Editing a minibinder against the copper-sensing repressor CsoR

The target was CsoR, a bacterial copper-sensing transcriptional repressor: MSTKAAHGRRFQGLAPRAKEEILARLRSIEGHVRGVLRMVEEDAYCIDVLKQTKAIQSALDRVNAMLLDRHLHHCVTTAIRSEDPRERERVIAELLDVFQAGGGPR

The starting design was a minibinder of 94 residues: MSIREQVEEIKEDAKEAFEKGDEEKIEEVAEAHLEVAKKEPDLDERIDLYQEISDFLYEQAMESESEELFSAIQNVMLLFAIKFAKGVVEELDA

Here is the predicted structure of the unmutated complex.
Amino acid sequence: MSTKAAHGRRFQGLAPRAKEEILARLRSIEGHVRGVLRMVEEDAYCIDVLKQTKAIQSALDRVNAMLLDRHLHHCVTTAIRSEDPRERERVIAELLDVFQAGGGPR
Amino acid sequence: MSIREQVEEIKEDAKEAFEKGDEEKIEEVAEAHLEVAKKEPDLDERIDLYQEISDFLYEQAMESESEELFSAIQNVMLLFAIKFAKGVVEELDA
């Protein structure tokens, strides 16, 4: 039974206020997307729609920053304090994966 | 000057540069902090310094009005985390 792996990646260690703020931002983004849906249904000018989708992307980038900040705090300290060298290497590999997926410097 | 005083001095210099939108300074700030943090021999204190510096960079990114500056600070935060973690792990596993 692999319950630890399935539950070990929960949204853990995050302060309640930070989680609430992330949820509030996501709910705002949800409403924004619904607004864009209506704009397209009503044949809004495509540049106006594009401006809105770019604003949604910016809002999502802020949510990603909040998630990354919380993950880095938990991940780095937990890995370094682990007594298992394999766990330390696994966490570093995870950080590298995040960096390569689109967060790296240009 | 103590390690924590050095960290605070770098933060104050960085705040001024970030307020002016000086993206070139962002990488210098991160490297300066990394070098200072390496001087701390106590692992728990080094981790505390990492968290404090990471929080500072996060706050600067979220306060940024420039999408370019926001993105640059985000990239440096991640690179800082990787370099910090790799450096400590290399010491522990050596």
């Amino acid at each position: 039974m692999s319950t630890k792996a399935a539950h070990g990646r929960r949204f853990q260690g995050l302060a309640p206020r930070a989680k609430e703020e992330i949820l509030a931002r996501l709910r705002s983004i949800e409403g924004h997307v619904r607004g864009v849906l209506r704009m397209v249904e009503e044949d809004a000018y495509c540049i106006d729609v594009l401006k809105q989708t770019k604003a949604i992307q910016s809002a999502l980038d802020r949510v990603n920053a909040m998630l990354l900040d919380r993950h880095l705090h938990h991940c780095v300290t937990t890995a370094i304090r682990s007594e298992d060298p394999r766990e330390r290497e696994r966490v570093i590999a995870e950080l590298l994966d995040v960096f390569q997926a689109g967060g790296g410097p240009r | 000057m103590s390690i924590r005083e050095q960290v605070e001095e770098i933060k104050e210099d960085a705040k001024e540069a970030f307020e002016k939108g000086d993206e070139e300074k962002i990488e210098e700030v991160a490297e300066a902090h990394l070098e200072v943090a390496k001087k701390e021999p106590d692992l728990d204190e080094r981790i505390d310094l990492y968290q404090e510096i990471s929080d500072f960079l996060y706050e600067q990114a979220m306060e940024s009005e420039s999408e370019e500056l926001f993105s640059a600070i985000q990239n440096v935060m991640l690179l800082f985390a990787i370099k910090f973690a790799k450096g400590v792990v290399e010491e522990l596993d050596a």

The site ran along a helical surface of CsoR, met by the binder's third and fourth helices. At one end, the target's small Ala65 sat among the charged Asp61, Arg62 and Asp69. Further along came its hydrophobic Leu72, Val76, Ile80, Ile92, Leu95 and Phe99, bordered by Arg81 and Arg88. Every structure and binding effect described here was computed, not measured. Each mutant was made from the best design so far, called the template, and compared with it.

The first mutant carried Glu67→Gln and Phe70→Trp, and its predicted affinity slipped. In the template's fourth helix, Glu67 made a hydrogen bond to the target's Ser58 and a salt bridge to its Arg62, while Phe70 lay against the target's Asp61, Arg62 and Ala65. The mutant could not be placed reliably, so the lost charge, the bulkier ring or both may have been responsible.

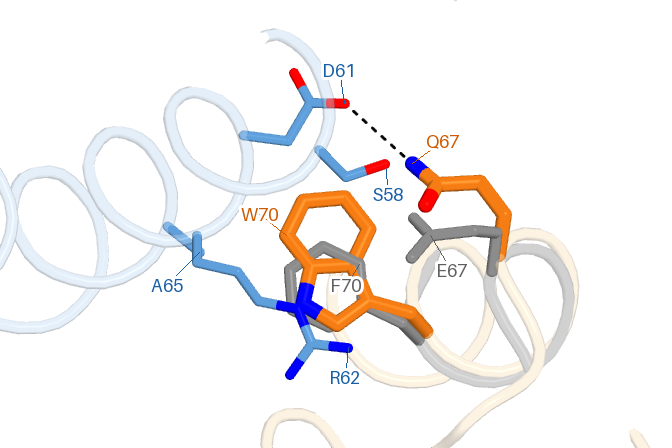
Phe70→Trp and Glu67→Gln, with old side chains in gray, new ones in orange, and the target's Ser58, Asp61, Arg62 and Ala65 in blue. Only one of the repeated predictions is pictured each time, with dashes for its possible hydrogen bonds; the text goes by what most predictions agree on, which may be fewer bonds.

The short version for Gln51→Thr with Phe70→Glu: binding was expected to be worse. The binder's Gln51, on the third helix, had rested against the target's His73 and Thr77. No dependable model of the new complex emerged. Trading an aromatic ring for an acid beside the target's Asp61 could plausibly have hurt, as could the shorter side chain at binder position 51.

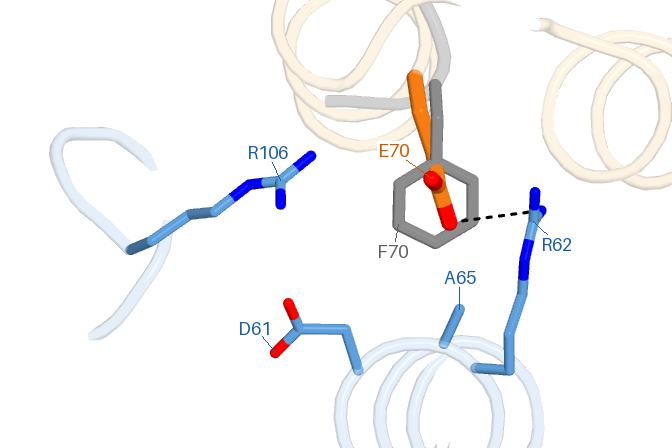
Phe70→Glu with the target's Asp61, Arg62, Ala65 and Arg106.

For Phe70→Tyr alone, the predicted binding outlook was negative. The new ring only grazed the target's Asp61 and Ala65, and among other shifts the binder's Glu67 lost its hydrogen bond to the target's Ser58. Tyrosine adds just a hydroxyl, which suggested that this spot had little tolerance for extra length or polarity.

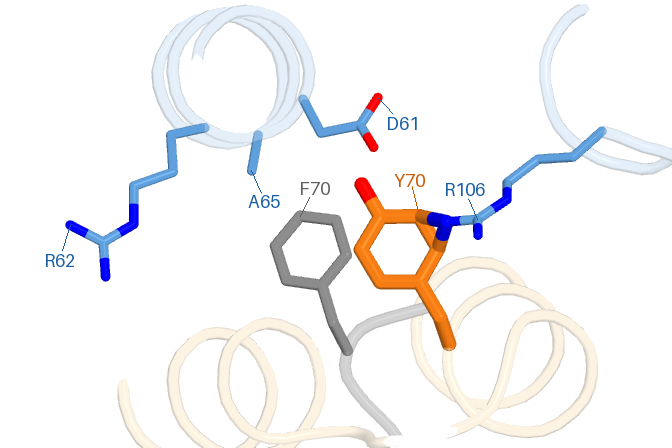
Phe70→Tyr beside the target's Asp61, Arg62, Ala65 and Arg106.

Once Met77→Leu and Ala81→Asp were made, the modelled interaction was severely undermined. Both positions lay on the fourth helix, where Met77 had brushed the target's Asp69 and Leu72, and Ala81 had sat against that same leucine. The mutant's placement was uncertain. Burying a charge against a hydrophobic side chain is usually costly, but neither edit was tested alone.

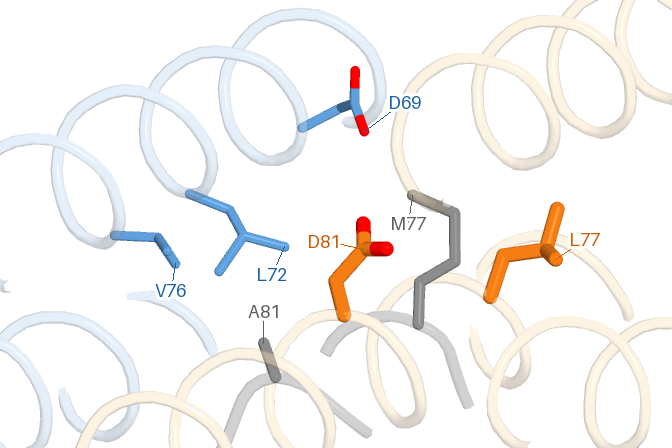
Ala81→Asp and Met77→Leu with the target's Asp69, Leu72 and Val76.

Where Asp55→Glu and Leu92→Glu were made, predicted affinity was roughly preserved. On the third helix, Glu55 stayed close to the like charge of the target's Asp69 and gave up a hydrogen bond to its His73. Near the binder's end, Glu92 lost the leucine's contact with the target's Arg88. A new hydrogen bond from the binder's Gln51 to the target's Thr77 may have offset these losses. The edits were not kept.

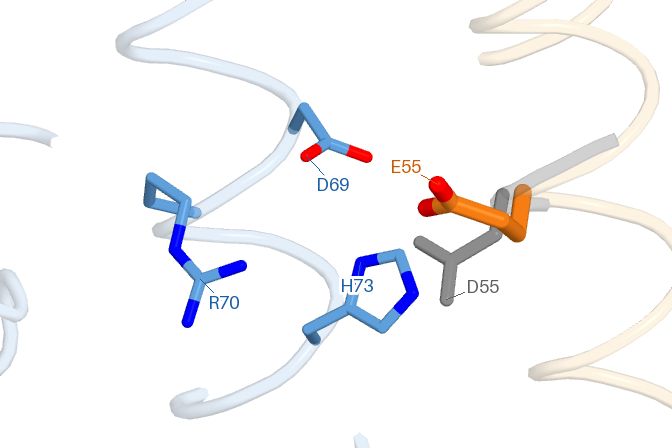
Asp55→Glu near the target's Asp69, Arg70 and His73.

The short version for Lys86→Pro: binding was predicted to weaken. The lysine had leaned on the target's Ile92, whereas the proline met its Ile80. The binder's Phe84 also came away from the target's Val76, and the binder's Asp93 lost its salt bridge to the target's Arg88. Proline cannot donate a backbone hydrogen bond, so it may have distorted the fourth helix.

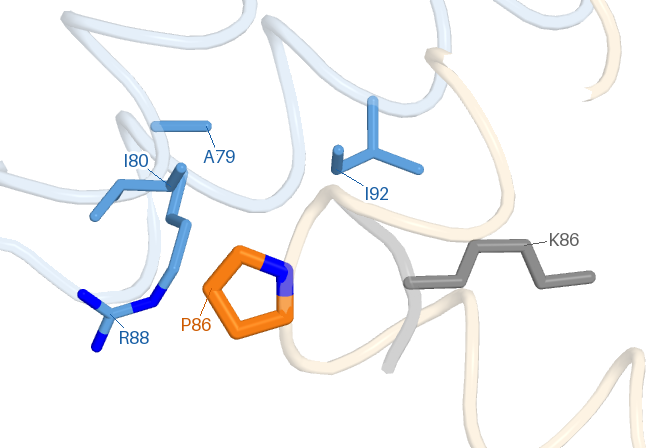
Lys86→Pro among the target's Ala79, Ile80, Arg88 and Ile92.

For Lys86→Met with Leu92→Asp, the computed binding outlook was about neutral. The new Met86 kept the contact with the target's Ile92, and the new Asp92 formed a salt bridge to the target's Arg88 as the neighbouring Asp93 lost its own. The binder's Phe84 again left the target's Val76. Since the proline mutant had shared both losses, they probably did not explain its decline by themselves. The template stayed as it was.

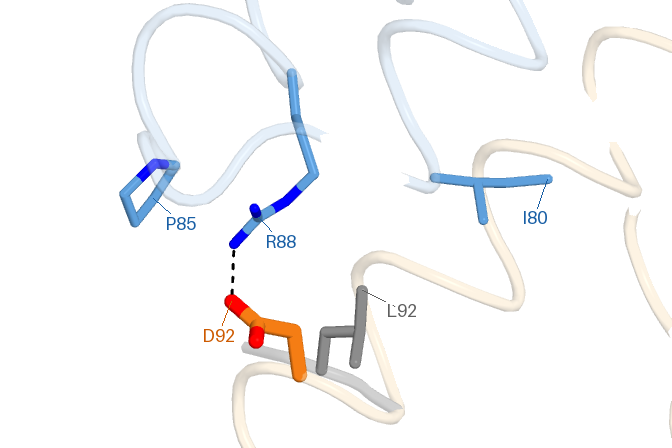
Leu92→Asp with the target's Ile80, Pro85 and Arg88.

Once Met62→Gln and Leu92→Asp were made, the predicted interaction was undermined. The binder's Asp92 again paired with the target's Arg88. On the third helix, Met62 had lain against the target's Arg62, but glutamine only skimmed that residue and the target's Arg25 and Ala65. Methionine may have suited the nonpolar stem of the arginine better, although that edit was never isolated.

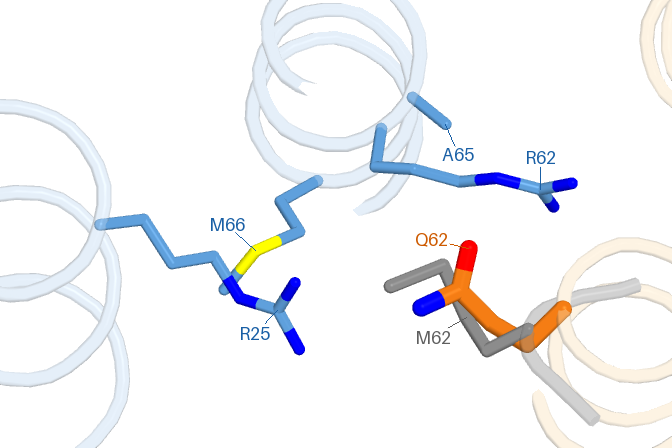
Met62→Gln near the target's Arg25, Arg62, Ala65 and Met66.

With Val88→Ile and Asp93→Glu, computed affinity held about level. Both edits, late in the fourth helix, were conservative: isoleucine still touched the target's Ile80, and glutamate still paired with its Arg88, though now near the like charge of its Glu89. The extra length brought no evident benefit, and the starting design remained the template.

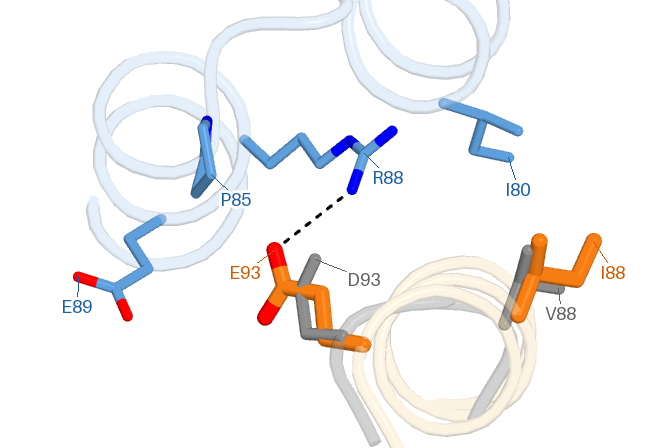
Asp93→Glu and Val88→Ile with the target's Ile80, Pro85, Arg88 and Glu89.

The short version for Leu78→Lys: binding was predicted to improve. From the middle of the fourth helix, the leucine had contacted the target's Leu72, Val98, Phe99 and Gly103, while the lysine lay against its Leu68 and Phe99. Lysine can rest its carbon chain on hydrophobic residues and leave its charged tip in water, which may have suited this position. No salt bridge appeared, however, and the contacts did not fully explain the gain. This mutant became the template.

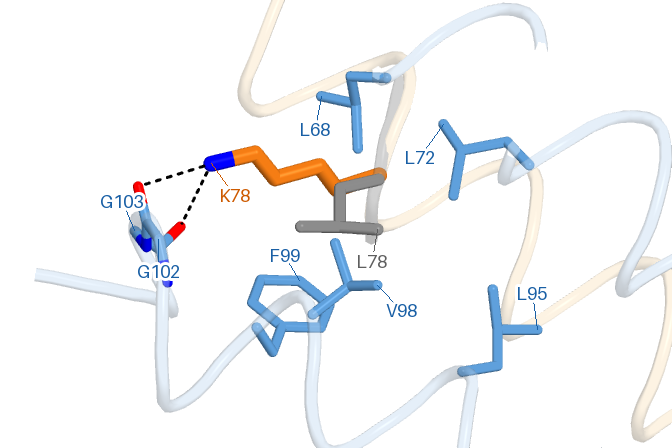
Leu78→Lys among the target's Leu68, Leu72, Val98, Phe99 and Gly103.

For Phe70→Leu with Met77→Asn, the predicted binding outlook was strongly negative. Leucine kept contact with the target's Asp61 and Arg62 but no longer reached its Ala65. Asparagine, like the methionine before it, made only glancing contact with the target's Asp69 and Leu72. Losing the ring's coverage and placing a polar group near a leucine could each have contributed.

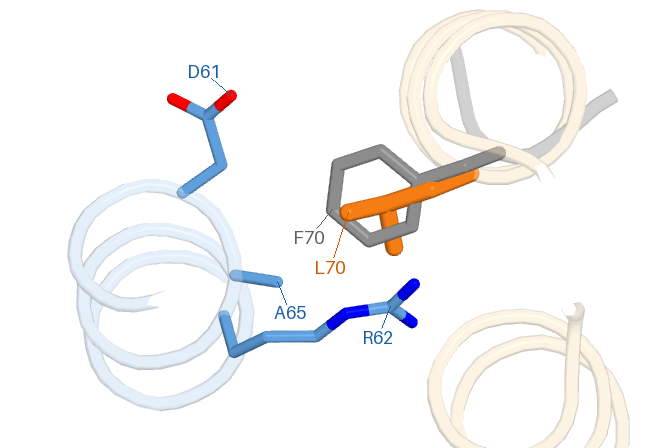
Phe70→Leu beside the target's Asp61, Arg62 and Ala65.

Once Phe70→Tyr and Leu79→Trp were made, the modelled interaction was greatly weakened. This time the tyrosine kept the phenylalanine's contacts and hydrogen-bonded to the backbone of the target's Asp61, but the binder's Glu67 lost its links to the target's Ser58 and Arg62. The binder's Leu79 had touched the target's Phe99, whereas tryptophan found no lasting partner. Both tyrosine mutants thus disturbed Glu67, hinting that the hydroxyl came at a neighbour's expense.

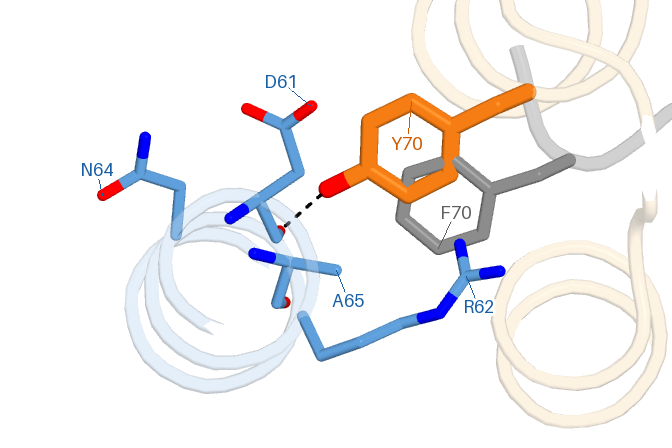
Phe70→Tyr with the target's Asp61, Arg62, Asn64 and Ala65.

Where Leu79→Val was made, predicted affinity was essentially preserved. The shorter side chain on the fourth helix lost touch with the target's Phe99, suggesting that this particular contact had contributed little. The edit was not carried forward.

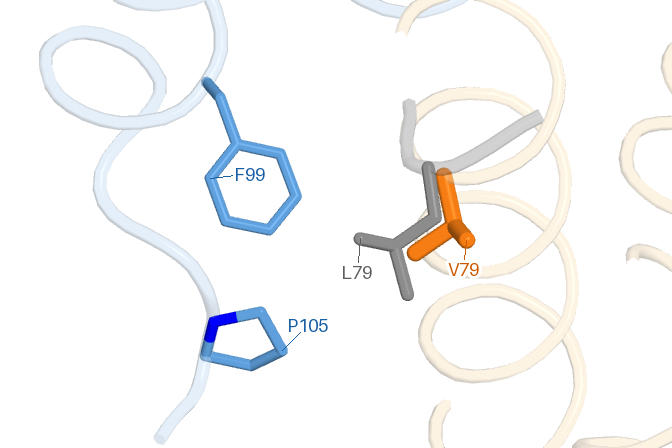
Leu79→Val near the target's Phe99 and Pro105.

The short version for Glu23→Arg with Tyr50→Arg: binding was expected to be much worse. Position 23, on the binder's second helix, made no stable target contact before or after. On the third helix, Tyr50 had rested on the target's Val76, while the arginine reached its Leu72 and formed a salt bridge to its Asp69. The binder shifted, and its Asp55 lost the hydrogen bond to the target's His73. The new salt bridge apparently could not make up for the other changes.

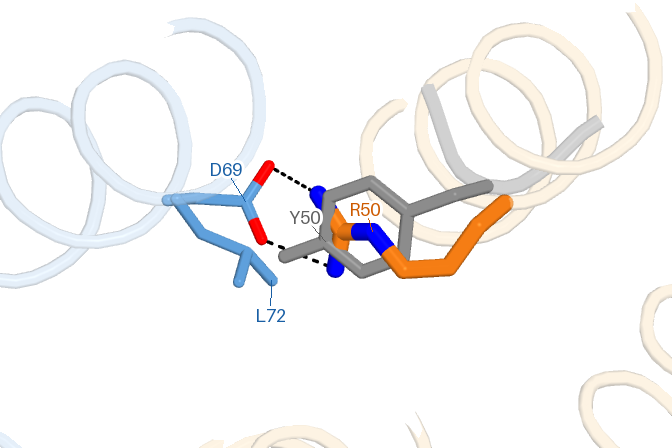
Tyr50→Arg with the target's Asp69 and Leu72, the old binder overlaid on the new pose.

For Ser54→Ile with Leu79→Phe, the predicted binding outlook was positive. On the third helix, the small serine had scarcely reached the target's Asp69 and His73, but isoleucine settled against its Leu72 and His73. The binder's Tyr50 also gained contacts with the target's Leu72 and Thr77, including a hydrogen bond to the leucine's backbone. The new Phe79 only grazed the target's Phe99. Fuller hydrophobic packing around binder position 54 was a plausible explanation, though the edits were not separated. Both entered the template.

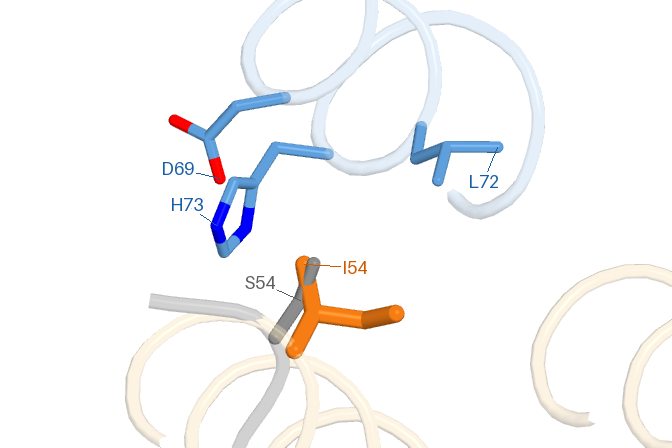
Ser54→Ile beside the target's Asp69, Leu72 and His73.

Once Tyr50→Phe and Ala85→Leu were made, the predicted interaction was strengthened. Phenylalanine gave up the tyrosine's hydrogen bond but kept a ring against the target's Leu72 and Val76. On the fourth helix, alanine had hardly reached the target's Val76, Ile80, Ile92 and Leu95, whereas leucine pressed against its Cys75 and Val76. The binder's Gln51 also gained a hydrogen bond to the backbone of the target's His73. Together the edits seemed to fit this nonpolar surface more closely, and both were kept.

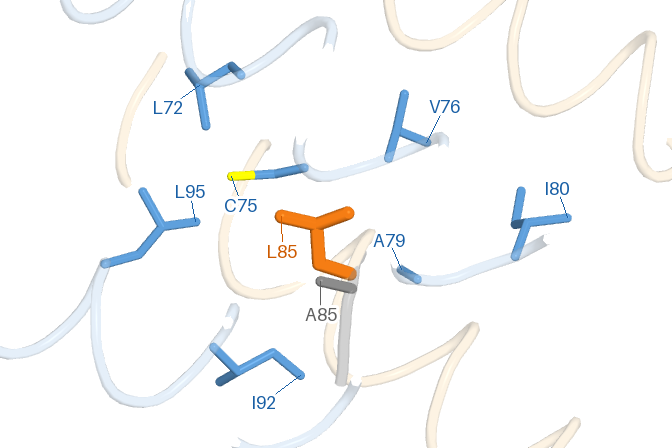
Ala85→Leu among the target's Cys75, Val76, Ile80, Ile92 and Leu95.

Where Phe50→Leu was made, predicted affinity fell sharply. Leucine still touched the target's Val76 but lost its Leu72. Elsewhere, the binder's Gln51 lost its new hydrogen bond, and its Leu43 and Leu85 parted from the target's Ile80 and Cys75, respectively. Hydrophobicity alone appeared insufficient here, and the reach and flat face of a ring probably mattered.

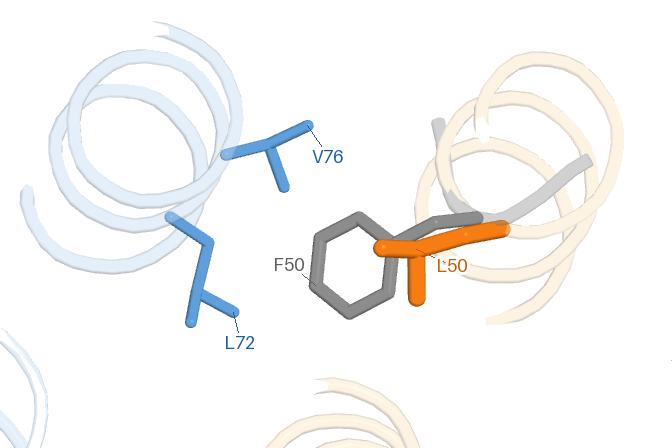
Phe50→Leu with the target's Leu72 and Val76.

The short version for Phe70→Leu with Asp93→Lys: binding was predicted to be far weaker. Leucine again fell short of the target's Ala65. The charge reversal at the binder's end removed the salt bridge to the target's Arg88 and left only a faint contact with its Glu89. Either edit could have hurt, though both mutants containing Phe70→Leu fared very poorly.

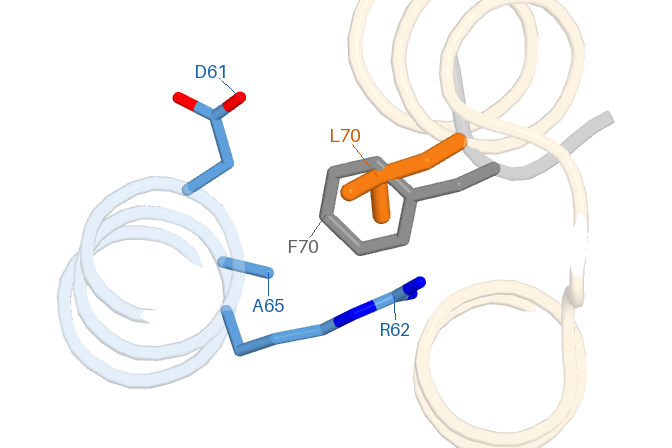
Phe70→Leu near the target's Asp61, Arg62 and Ala65.

The best design overall combined Tyr50→Phe, Ser54→Ile, Leu78→Lys, Leu79→Phe and Ala85→Leu. It was predicted to bind far better than the starting design, with a confidently modelled interface.

Its sequence was: MSIREQVEEIKEDAKEAFEKGDEEKIEEVAEAHLEVAKKEPDLDERIDLFQEIIDFLYEQAMESESEELFSAIQNVMKFFAIKFLKGVVEELDA

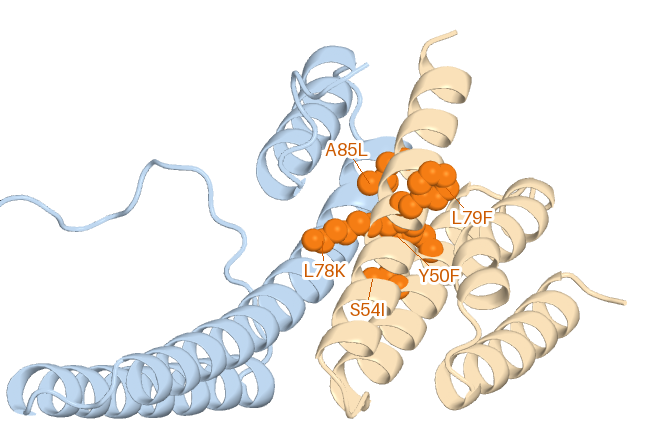
The whole final complex, with the target in pale blue, the binder in pale orange and the side chains that differ from the start as orange spheres.

Against CsoR, the predictions favored close nonpolar packing over the target's Leu72, Cys75 and Val76. On the binder, that meant an aromatic ring at position 50, with isoleucine at 54 and leucine at 85, each of those two introduced as part of a pair. They also favored phenylalanine at binder position 70, covering the target's Asp61, Arg62 and Ala65, since every mutant that replaced it did worse. Lysine was preferred to leucine at binder position 78, against the target's Leu68 and Phe99. The best design also retained Met62 and Glu67, both engaging the target's Arg62.

The predictions were more permissive at binder positions 79 and 92, and accepted conservative edits at 55, 88 and 93. They argued against losing the ring at 50, altering the one at 70, or putting proline at 86. With less certainty, because the edits came in pairs, they also disfavored polar replacements for the binder's Met62 and Met77, an acid at 81 facing the target's Leu72, and a positive charge at 93 beside the target's Arg88.